Biochemist: The target is a DUF4240 domain-containing protein.

Target sequence: MTEDEMDELNERRHREEVWAGICAAFESRVRPAVPITFGDRPTAEDVENVLAGKDWQAVTSSDLLRIRLDVNSLKPEAFWYYFRAFAYHALLVEECSADDPGGWMVAALTPLEGNNSSRFRERIEALSARERASVGRFVRWYDGETYIANRDRVLEFWLP

Starting minibinder: SEEAARLSEYGRKAFPKLLERAKKVGLPEALSEDQVEELAREVVVDFLMSMHVLDFEEAKAHAAKVLADPGFRPTFDALKAQGLETFEEVKRQ

Backbone model:
């Protein structure tokens, strides 16, 4: 086994460990009641149409590509339920047709400077400590893969 | 700039949706300069709601600061041009 093959195996094992942690932490989350978005901007309709009534396991790369940054239109319960779809596609789907589901999610997890977002606070308040720890491991993994905008602020928030 | 690229990409999605809604009520023959500016401003607000997990009032306040920055003007002018181009496409359909 070449050094490159060993590195790929270790990286895959790490991604699988991060994913297993997310599955365990979020296992009790149930599909949210509709409407799943706040409904207060034009792109929320796409998110509602793509995701409402769909189990997170059935979310495709194409669905995620249609959503992208509009994931922030989701109410807290829906955001965390569907977090698993973004994480799965970021961690385990190799040639994912969605461009960067990990990056869209890390952007959504980035606190605004000065902590002035009431919706971000409500989203965070919906997390248990176990769930928060698993999200922190996802953020750490993504940081190891590529550049994160506002890296210090993101890491300080999720990995204190 | 990466932020300008993200805004342009967002506008590609948002402008058609805003303009298709307006089309259902009736589109004007042409957009005035004030109408183009208002359309582009609405997209900036919506983009900020997407990027920063803001409600509408928070996003409007943030947009006011961003739009007051002279360094943002070229990006905003490009966004206005994008909005006008999309208007002509939607009107033609």
């Amino acid at each position: 086994m070449t050094e490159d093959e060993m590195d790929e195996l270790n990286e895959r094992r790490h991604r699988e460990e991060v994913w297993a942690g997310i599955c365990a932490a979020f296992e009790s989350r149930v599909r949210p009641a509709v409407p799943i978005t706040f409904g207060d901007r034009p792109t929320a309709e796409d998110v509602e149409n793509v995701l409402a009534g769909k189990d997170w396991q059935a979310v495709t790369s194409s669905d995620l590509l249609r959503i992208r940054l509009d994931v922030n239109s989701l109410k807290p319960e829906a955001f965390w339920y569907y977090f698993r779809a973004f994480a799965y596609h970021a961690l385990l789907v190799e040639e994912c047709s969605a461009d960067d589901p990990g990056g869209w999610m890390v952007a959504a997890l980035t606190p605004l400077e000065g902590n002035n977002s009431s919706r971000f606070r409500e989203r965070i308040e919906a997390l248990s400590a176990r769930e928060r720890a698993s999200v922190g491991r996802f953020v750490r993994w993504y940081d190891g893969e590529t550049y994160i905008a506002n890296r210090d602020r993101v890491l300080e928030f999720w990995l204190p | 700039s990466e932020e300008a690229a993200r805004l342009s990409e967002y506008g590609r999605k948002a402008f058609p949706k805003l303009l298709e809604r307006a089309k259902k009520v009736g589109l004007p023959e042409a957009l005035s300069e004030d109408q183009v500016e208002e359309l582009a401003r609405e997209v900036v607000v919506d983009f900020l709601m997407s990027m920063h997990v803001l409600d509408f009032e928070e996003a409007k306040a943030h947009a006011a600061k961003v739009l007051a920055d002279p360094g943002f003007r070229p990006t905003f002018d490009a966004l206005k041009a994008q909005g006008l181009e999309t208007f002509e496409e939607v009107k033609r359909q």

The structures and binding effects here are model predictions, so experiments might show something different.

What happens when the binder's leucine 54 changes to tyrosine?

Structural biologist: Computed binding goes down, so the starting design remains the incumbent, the best so far. Leu54 sits in a binder loop and rests against target Ser117. The tyrosine cannot be placed reliably, so poor accommodation of its larger ring is only a guess.

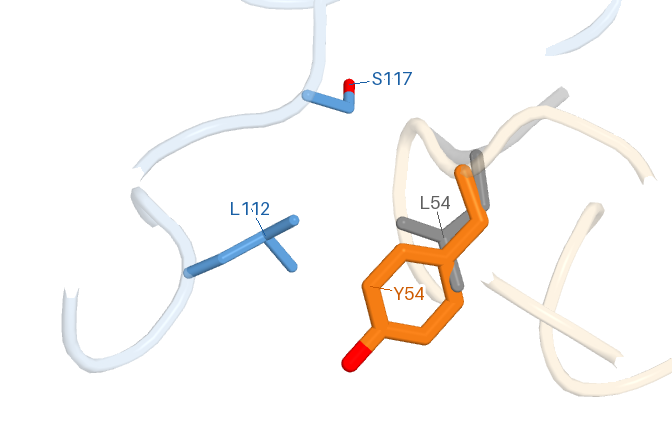
Binder leucine 54 to tyrosine near target Leu112 and Ser117, with the old side chain gray, the new one orange and target residues blue. Only one of the repeated predictions is pictured each time, with dashes for its possible hydrogen bonds; a bond that most other predictions lack is treated as absent in the text.

Biochemist: What about lysine 13 to arginine, in the binder's first helix?

Structural biologist: Computed binding is about level, and lysine stays. Both side chains lie against target Thr43 and form a salt bridge with target Asp70. Arginine gives up a hydrogen bond to the backbone of target Arg66 and approaches the positive charge of target Arg68, apparently at little net cost.

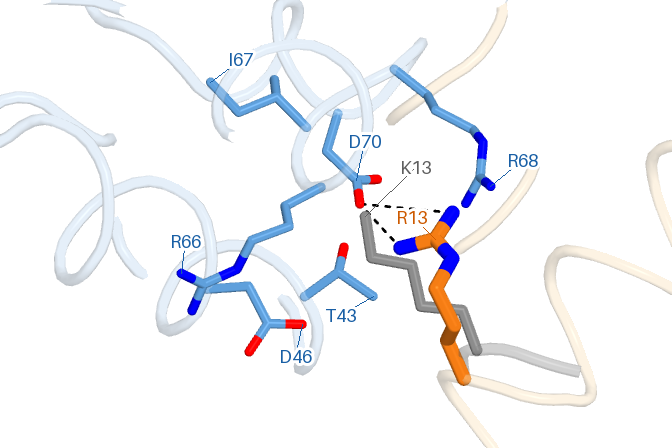
Binder lysine 13 to arginine, with target Thr43, Arg66, Arg68 and Asp70.

Biochemist: And arginine 6 to tyrosine, in the same helix?

Structural biologist: That change is computed to be favorable, and the variant becomes the incumbent. Arg6 only grazes target Leu69 and Ala107, whereas Tyr6 packs against Leu69. An aromatic ring probably suits this nonpolar patch better than a flexible, charged side chain.

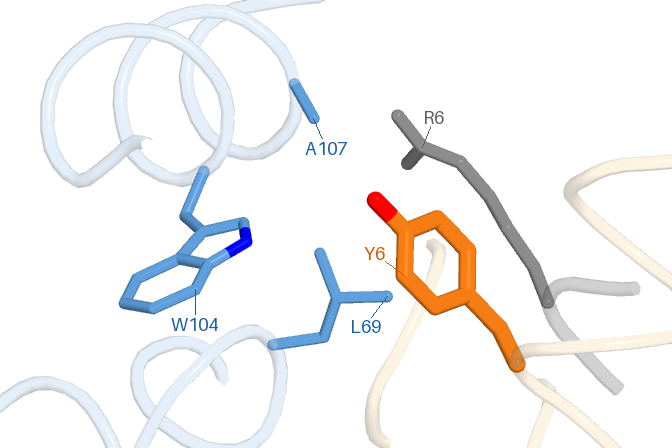
Binder arginine 6 to tyrosine, with target Leu69, Trp104 and Ala107.

Biochemist: In the binder's third helix, how does glutamate 58 to arginine fare?

Structural biologist: Computed binding goes down sharply, so glutamate is kept. Glu58 lies against target Ser117 and hydrogen bonds to both the backbone and side chain of target Ser118. The variant yields no dependable arrangement. Arginine donates hydrogen bonds where glutamate accepts them, so it presumably cannot fill the same role.

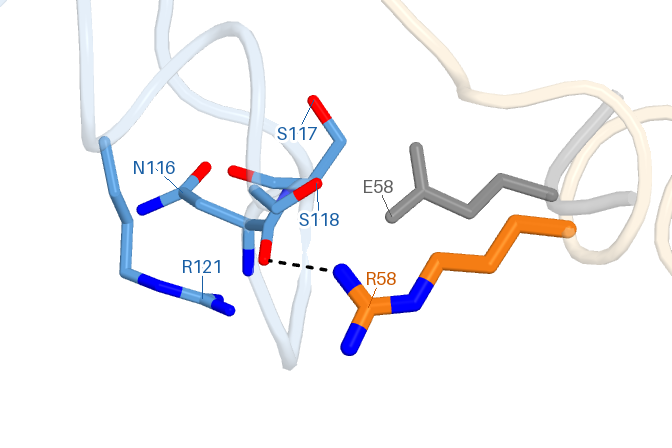
Binder glutamate 58 to arginine, with target Asn116, Ser117, Ser118 and Arg121.

Biochemist: What does phenylalanine 56 to tyrosine do in that helix?

Structural biologist: It leaves computed binding essentially unchanged, and the incumbent stands. Phe56 just brushes target Arg41, and tyrosine finds no lasting partner on the target. The added hydroxyl seems to have little to do here.

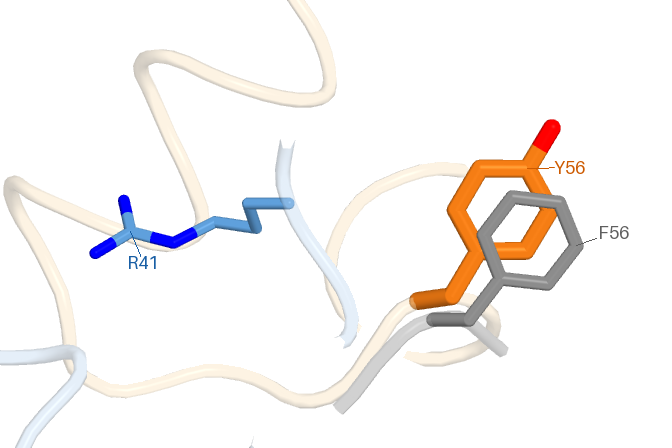
Binder phenylalanine 56 to tyrosine, with target Arg41.

Biochemist: Back in the binder's loop, what about valine 53 to aspartate?

Structural biologist: This is computed to be strongly unfavorable, and valine stays. Val53 nestles among target Asn72, Arg119, Phe120 and Arg123, while its backbone hydrogen bonds to target Ser117. Where aspartate would sit is uncertain. Despite the nearby arginines, enclosing a carboxylate may cost more in lost hydration than charge pairing returns.

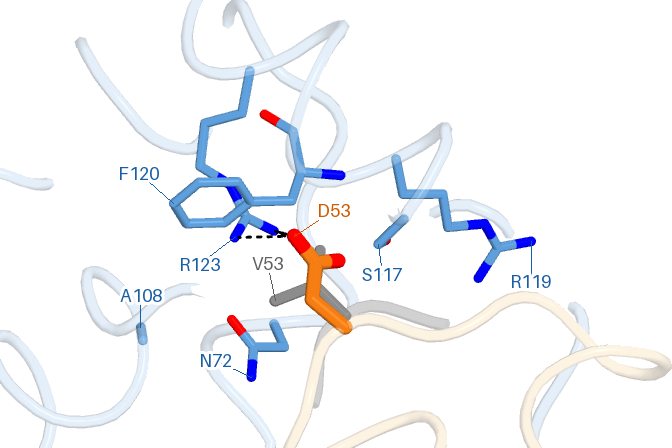
Binder valine 53 to aspartate, with target Asn72, Arg119, Phe120 and Arg123.

Biochemist: And valine 53 to glutamine?

Structural biologist: Computed binding goes down, though less than with aspartate, and the incumbent holds. No trustworthy arrangement replaces valine's packing around target Phe120. Glutamine is neutral but longer and polar, which suggests that size or polarity matters here as well as charge.

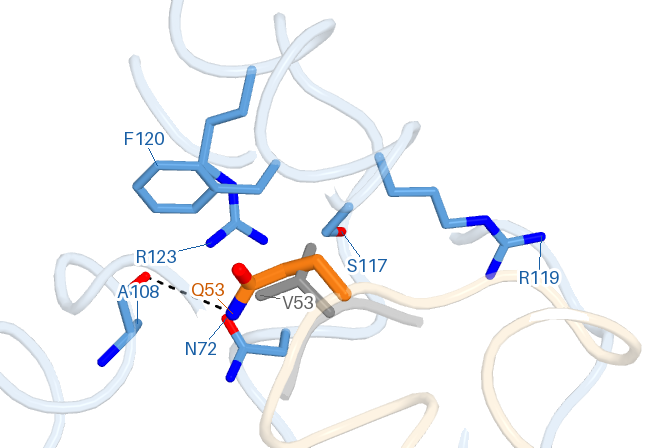
Binder valine 53 to glutamine, with target Asn72, Arg119, Phe120 and Arg123.

Biochemist: How about aspartate 55 to histidine, in the same loop?

Structural biologist: There is a large drop in computed binding, so aspartate remains. Asp55 rests against target Arg119, and the prediction leaves histidine's placement unresolved. A small acidic group may complement that arginine better than a mostly neutral ring, although the modelled contact is packing rather than a salt bridge.

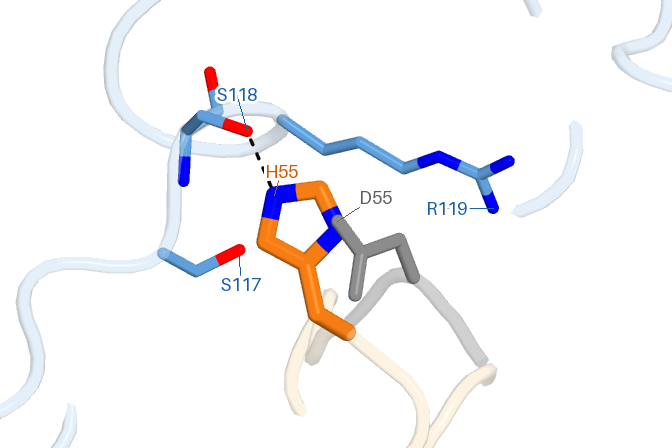
Binder aspartate 55 to histidine, with target Ser117, Ser118 and Arg119.

Biochemist: What comes of arginine 21 to tryptophan, in the binder's first helix?

Structural biologist: Computed binding hardly moves, and the change is not kept. Arg21 touches target Pro42, while tryptophan makes no consistent contact with the target. That touch appears to contribute little.

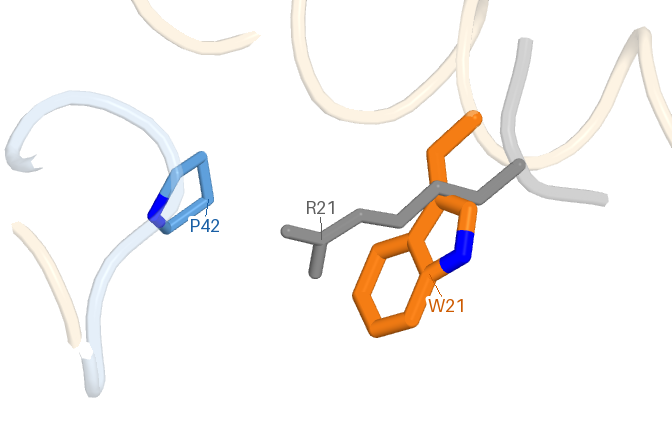
Binder arginine 21 to tryptophan, with target Pro42.

Biochemist: And arginine 21 to methionine?

Structural biologist: It is computed to be about neutral too, so arginine stays. Methionine also lets go of target Pro42. Elsewhere, binder Tyr10 loses its hydrogen bond to target Thr43, and binder Asp46 loses its packing and salt bridge with target Arg41. The contacts do not explain why these losses cost so little.

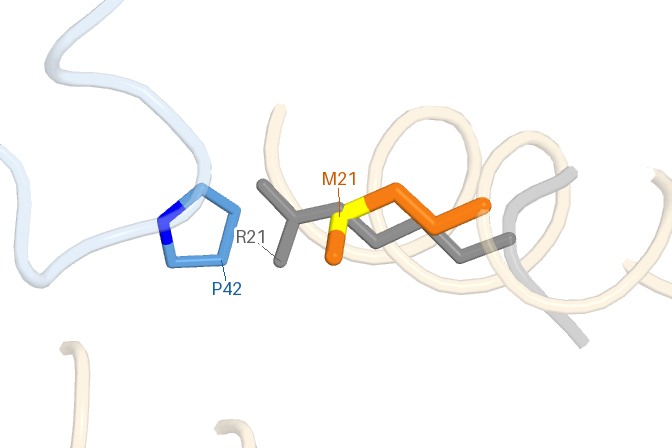
Binder arginine 21 to methionine, with target Pro42.

Biochemist: What is the effect of changing the binder's glutamate 58 to serine?

Structural biologist: Computed binding goes down steeply, and glutamate is retained. The serine has no well-defined placement. It can form hydrogen bonds, but it is uncharged and probably too short to reproduce glutamate's bonds to target Ser118.

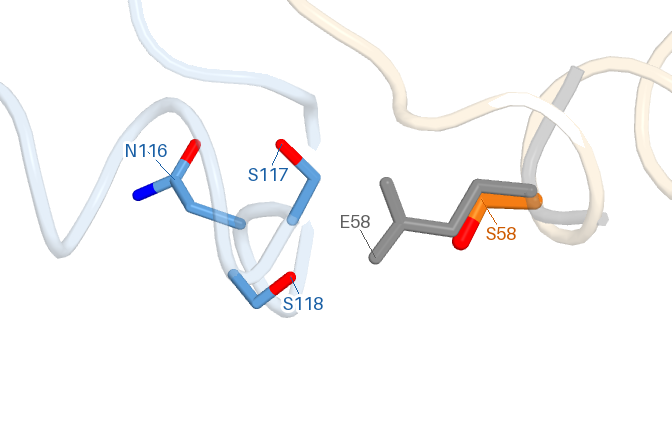
Binder glutamate 58 to serine, with target Asn116, Ser117 and Ser118.

Biochemist: How does valine 53 to alanine fare in the binder's loop?

Structural biologist: Computed binding goes up, giving a new incumbent with both Tyr6 and Ala53. Alanine keeps the packing with target Asn72 and Phe120 and the backbone hydrogen bond to target Ser117, but no longer reaches target Arg119 or Arg123. Binder His52 gains a backbone hydrogen bond to Ser117, binder His62 meets target Leu112, and binder Asp55 loses contact with Arg119. Given the aspartate and glutamine results, a small nonpolar residue may let the loop settle more comfortably.

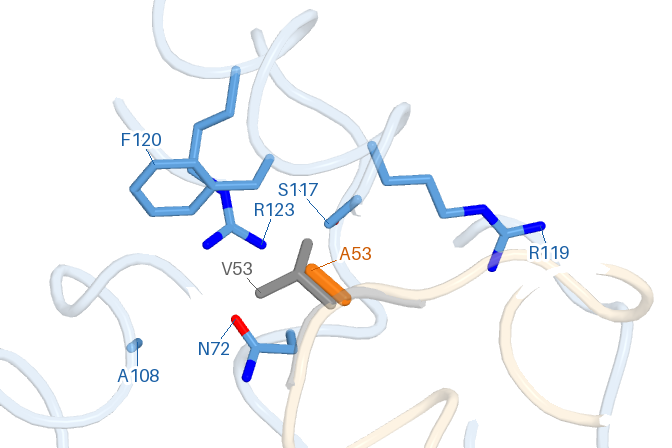
Binder valine 53 to alanine, with target Asn72, Ser117, Arg119, Phe120 and Arg123.

Biochemist: What about the binder's glutamate 58 to aspartate?

Structural biologist: The change is computed to be very unfavorable and is dropped. Aspartate still touches target Ser117, but the hydrogen bonds to target Ser118 disappear. Binder His52 also loses its bond to Ser117 and binder Ala53 leaves target Asn72, although binder Tyr6 picks up target Trp104. Since the charge is preserved, glutamate's extra methylene seems to supply essential reach.

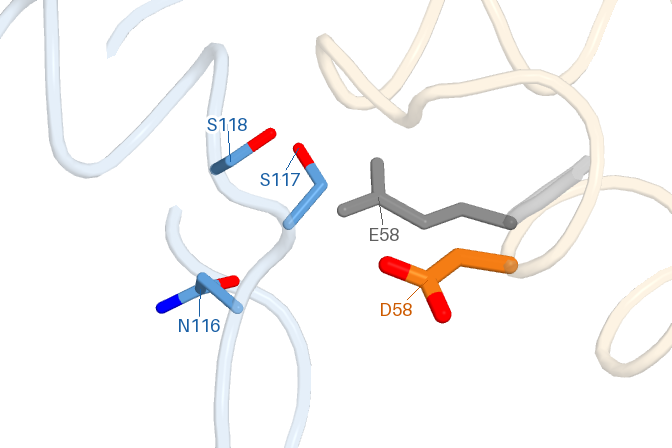
Binder glutamate 58 to aspartate, with target Asn116, Ser117 and Ser118.

Biochemist: In the binder's second helix, what does methionine 49 to glutamate do?

Structural biologist: It sends computed binding down, so methionine stays. Both residues lie against target Arg41. Glutamate adds a salt bridge to target Arg119, but also comes close to the negative charge of target Asp40. That repulsion, along with the cost of shedding water, may outweigh the new pairing.

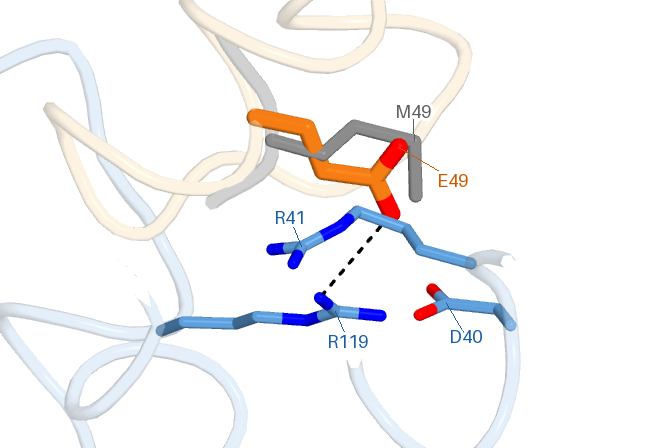
Binder methionine 49 to glutamate, with target Asp40, Arg41 and Arg119.

Biochemist: And the binder's lysine 13 to serine?

Structural biologist: Computed binding stays much the same, and the incumbent keeps its lysine. Serine loses the packing with target Thr43 and the salt bridge with target Asp70, while binder Asp55 regains contact with target Arg119. With arginine also tolerated, this position seems less important than its contacts suggest.

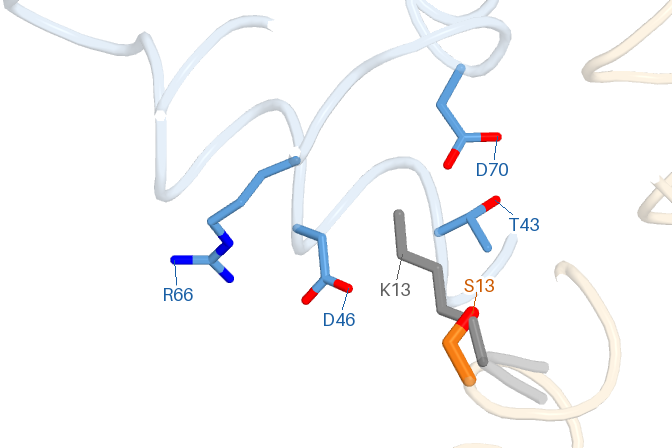
Binder lysine 13 to serine, with target Thr43, Asp46, Arg66 and Asp70.

Biochemist: What happens with aspartate 46 to tyrosine, in the binder's second helix?

Structural biologist: Computed binding goes up by a wide margin, and this variant becomes the incumbent. Binder Asp46 packs and forms a salt bridge with target Arg41. Tyrosine gives up the bridge but covers both Arg41 and target Pro42, probably because a broad ring fits well against arginine and proline surfaces.

Shifts elsewhere may contribute. Binder Tyr6 reaches target Trp104, binder Lys17 pairs with target Glu45, and the backbone of binder Met49 hydrogen bonds to Arg41. Meanwhile, binder Ser50 loses its hydrogen bond to the backbone of target Leu69, binder His52 its bond to target Ser117, and binder Ala53 its packing with target Asn72.

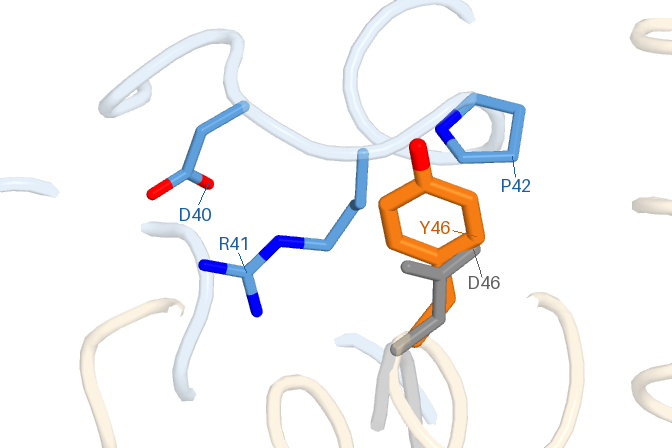
Binder aspartate 46 to tyrosine, with target Asp40, Arg41 and Pro42.

Biochemist: Which design is best overall?

Structural biologist: The one combining arginine 6 to tyrosine, valine 53 to alanine and aspartate 46 to tyrosine. Its computed binding is far above that of the start, and its interface is predicted with confidence.

Its sequence is: SEEAAYLSEYGRKAFPKLLERAKKVGLPEALSEDQVEELAREVVVYFLMSMHALDFEEAKAHAAKVLADPGFRPTFDALKAQGLETFEEVKRQ

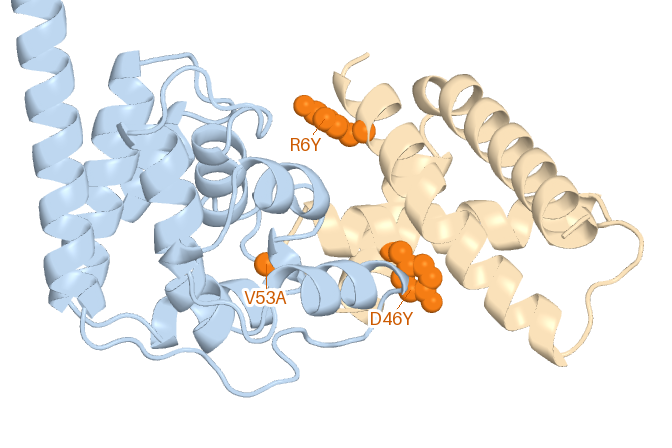
The whole final complex, with the target pale blue, the binder pale orange and the changed side chains Tyr6, Tyr46 and Ala53 as orange spheres.

Biochemist: So what does this target want from a binder?

Structural biologist: The predictions favor aromatic packing, with binder Tyr46 on target Arg41 and Pro42, and binder Tyr6 on target Leu69 and Trp104. Along target Ser117 to Phe120 they are particular, preferring a small nonpolar residue at binder position 53, leucine over tyrosine at 54, aspartate over histidine at 55, and glutamate at 58 to reach target Ser118. Binder Glu9, Tyr10, Lys17, Leu18 and Ser50 through His52 also line the modelled interface, but their preferences are untested. Binder positions 13, 21 and 56 tolerate the changes tried without benefit.

The predictions argue against shortening Glu58 or reversing its charge, putting aspartate or glutamine at 53, and placing an acid at 49 beside target Asp40. In these variants, they favor close packing and well-placed hydrogen bonds over simply adding or preserving salt bridges.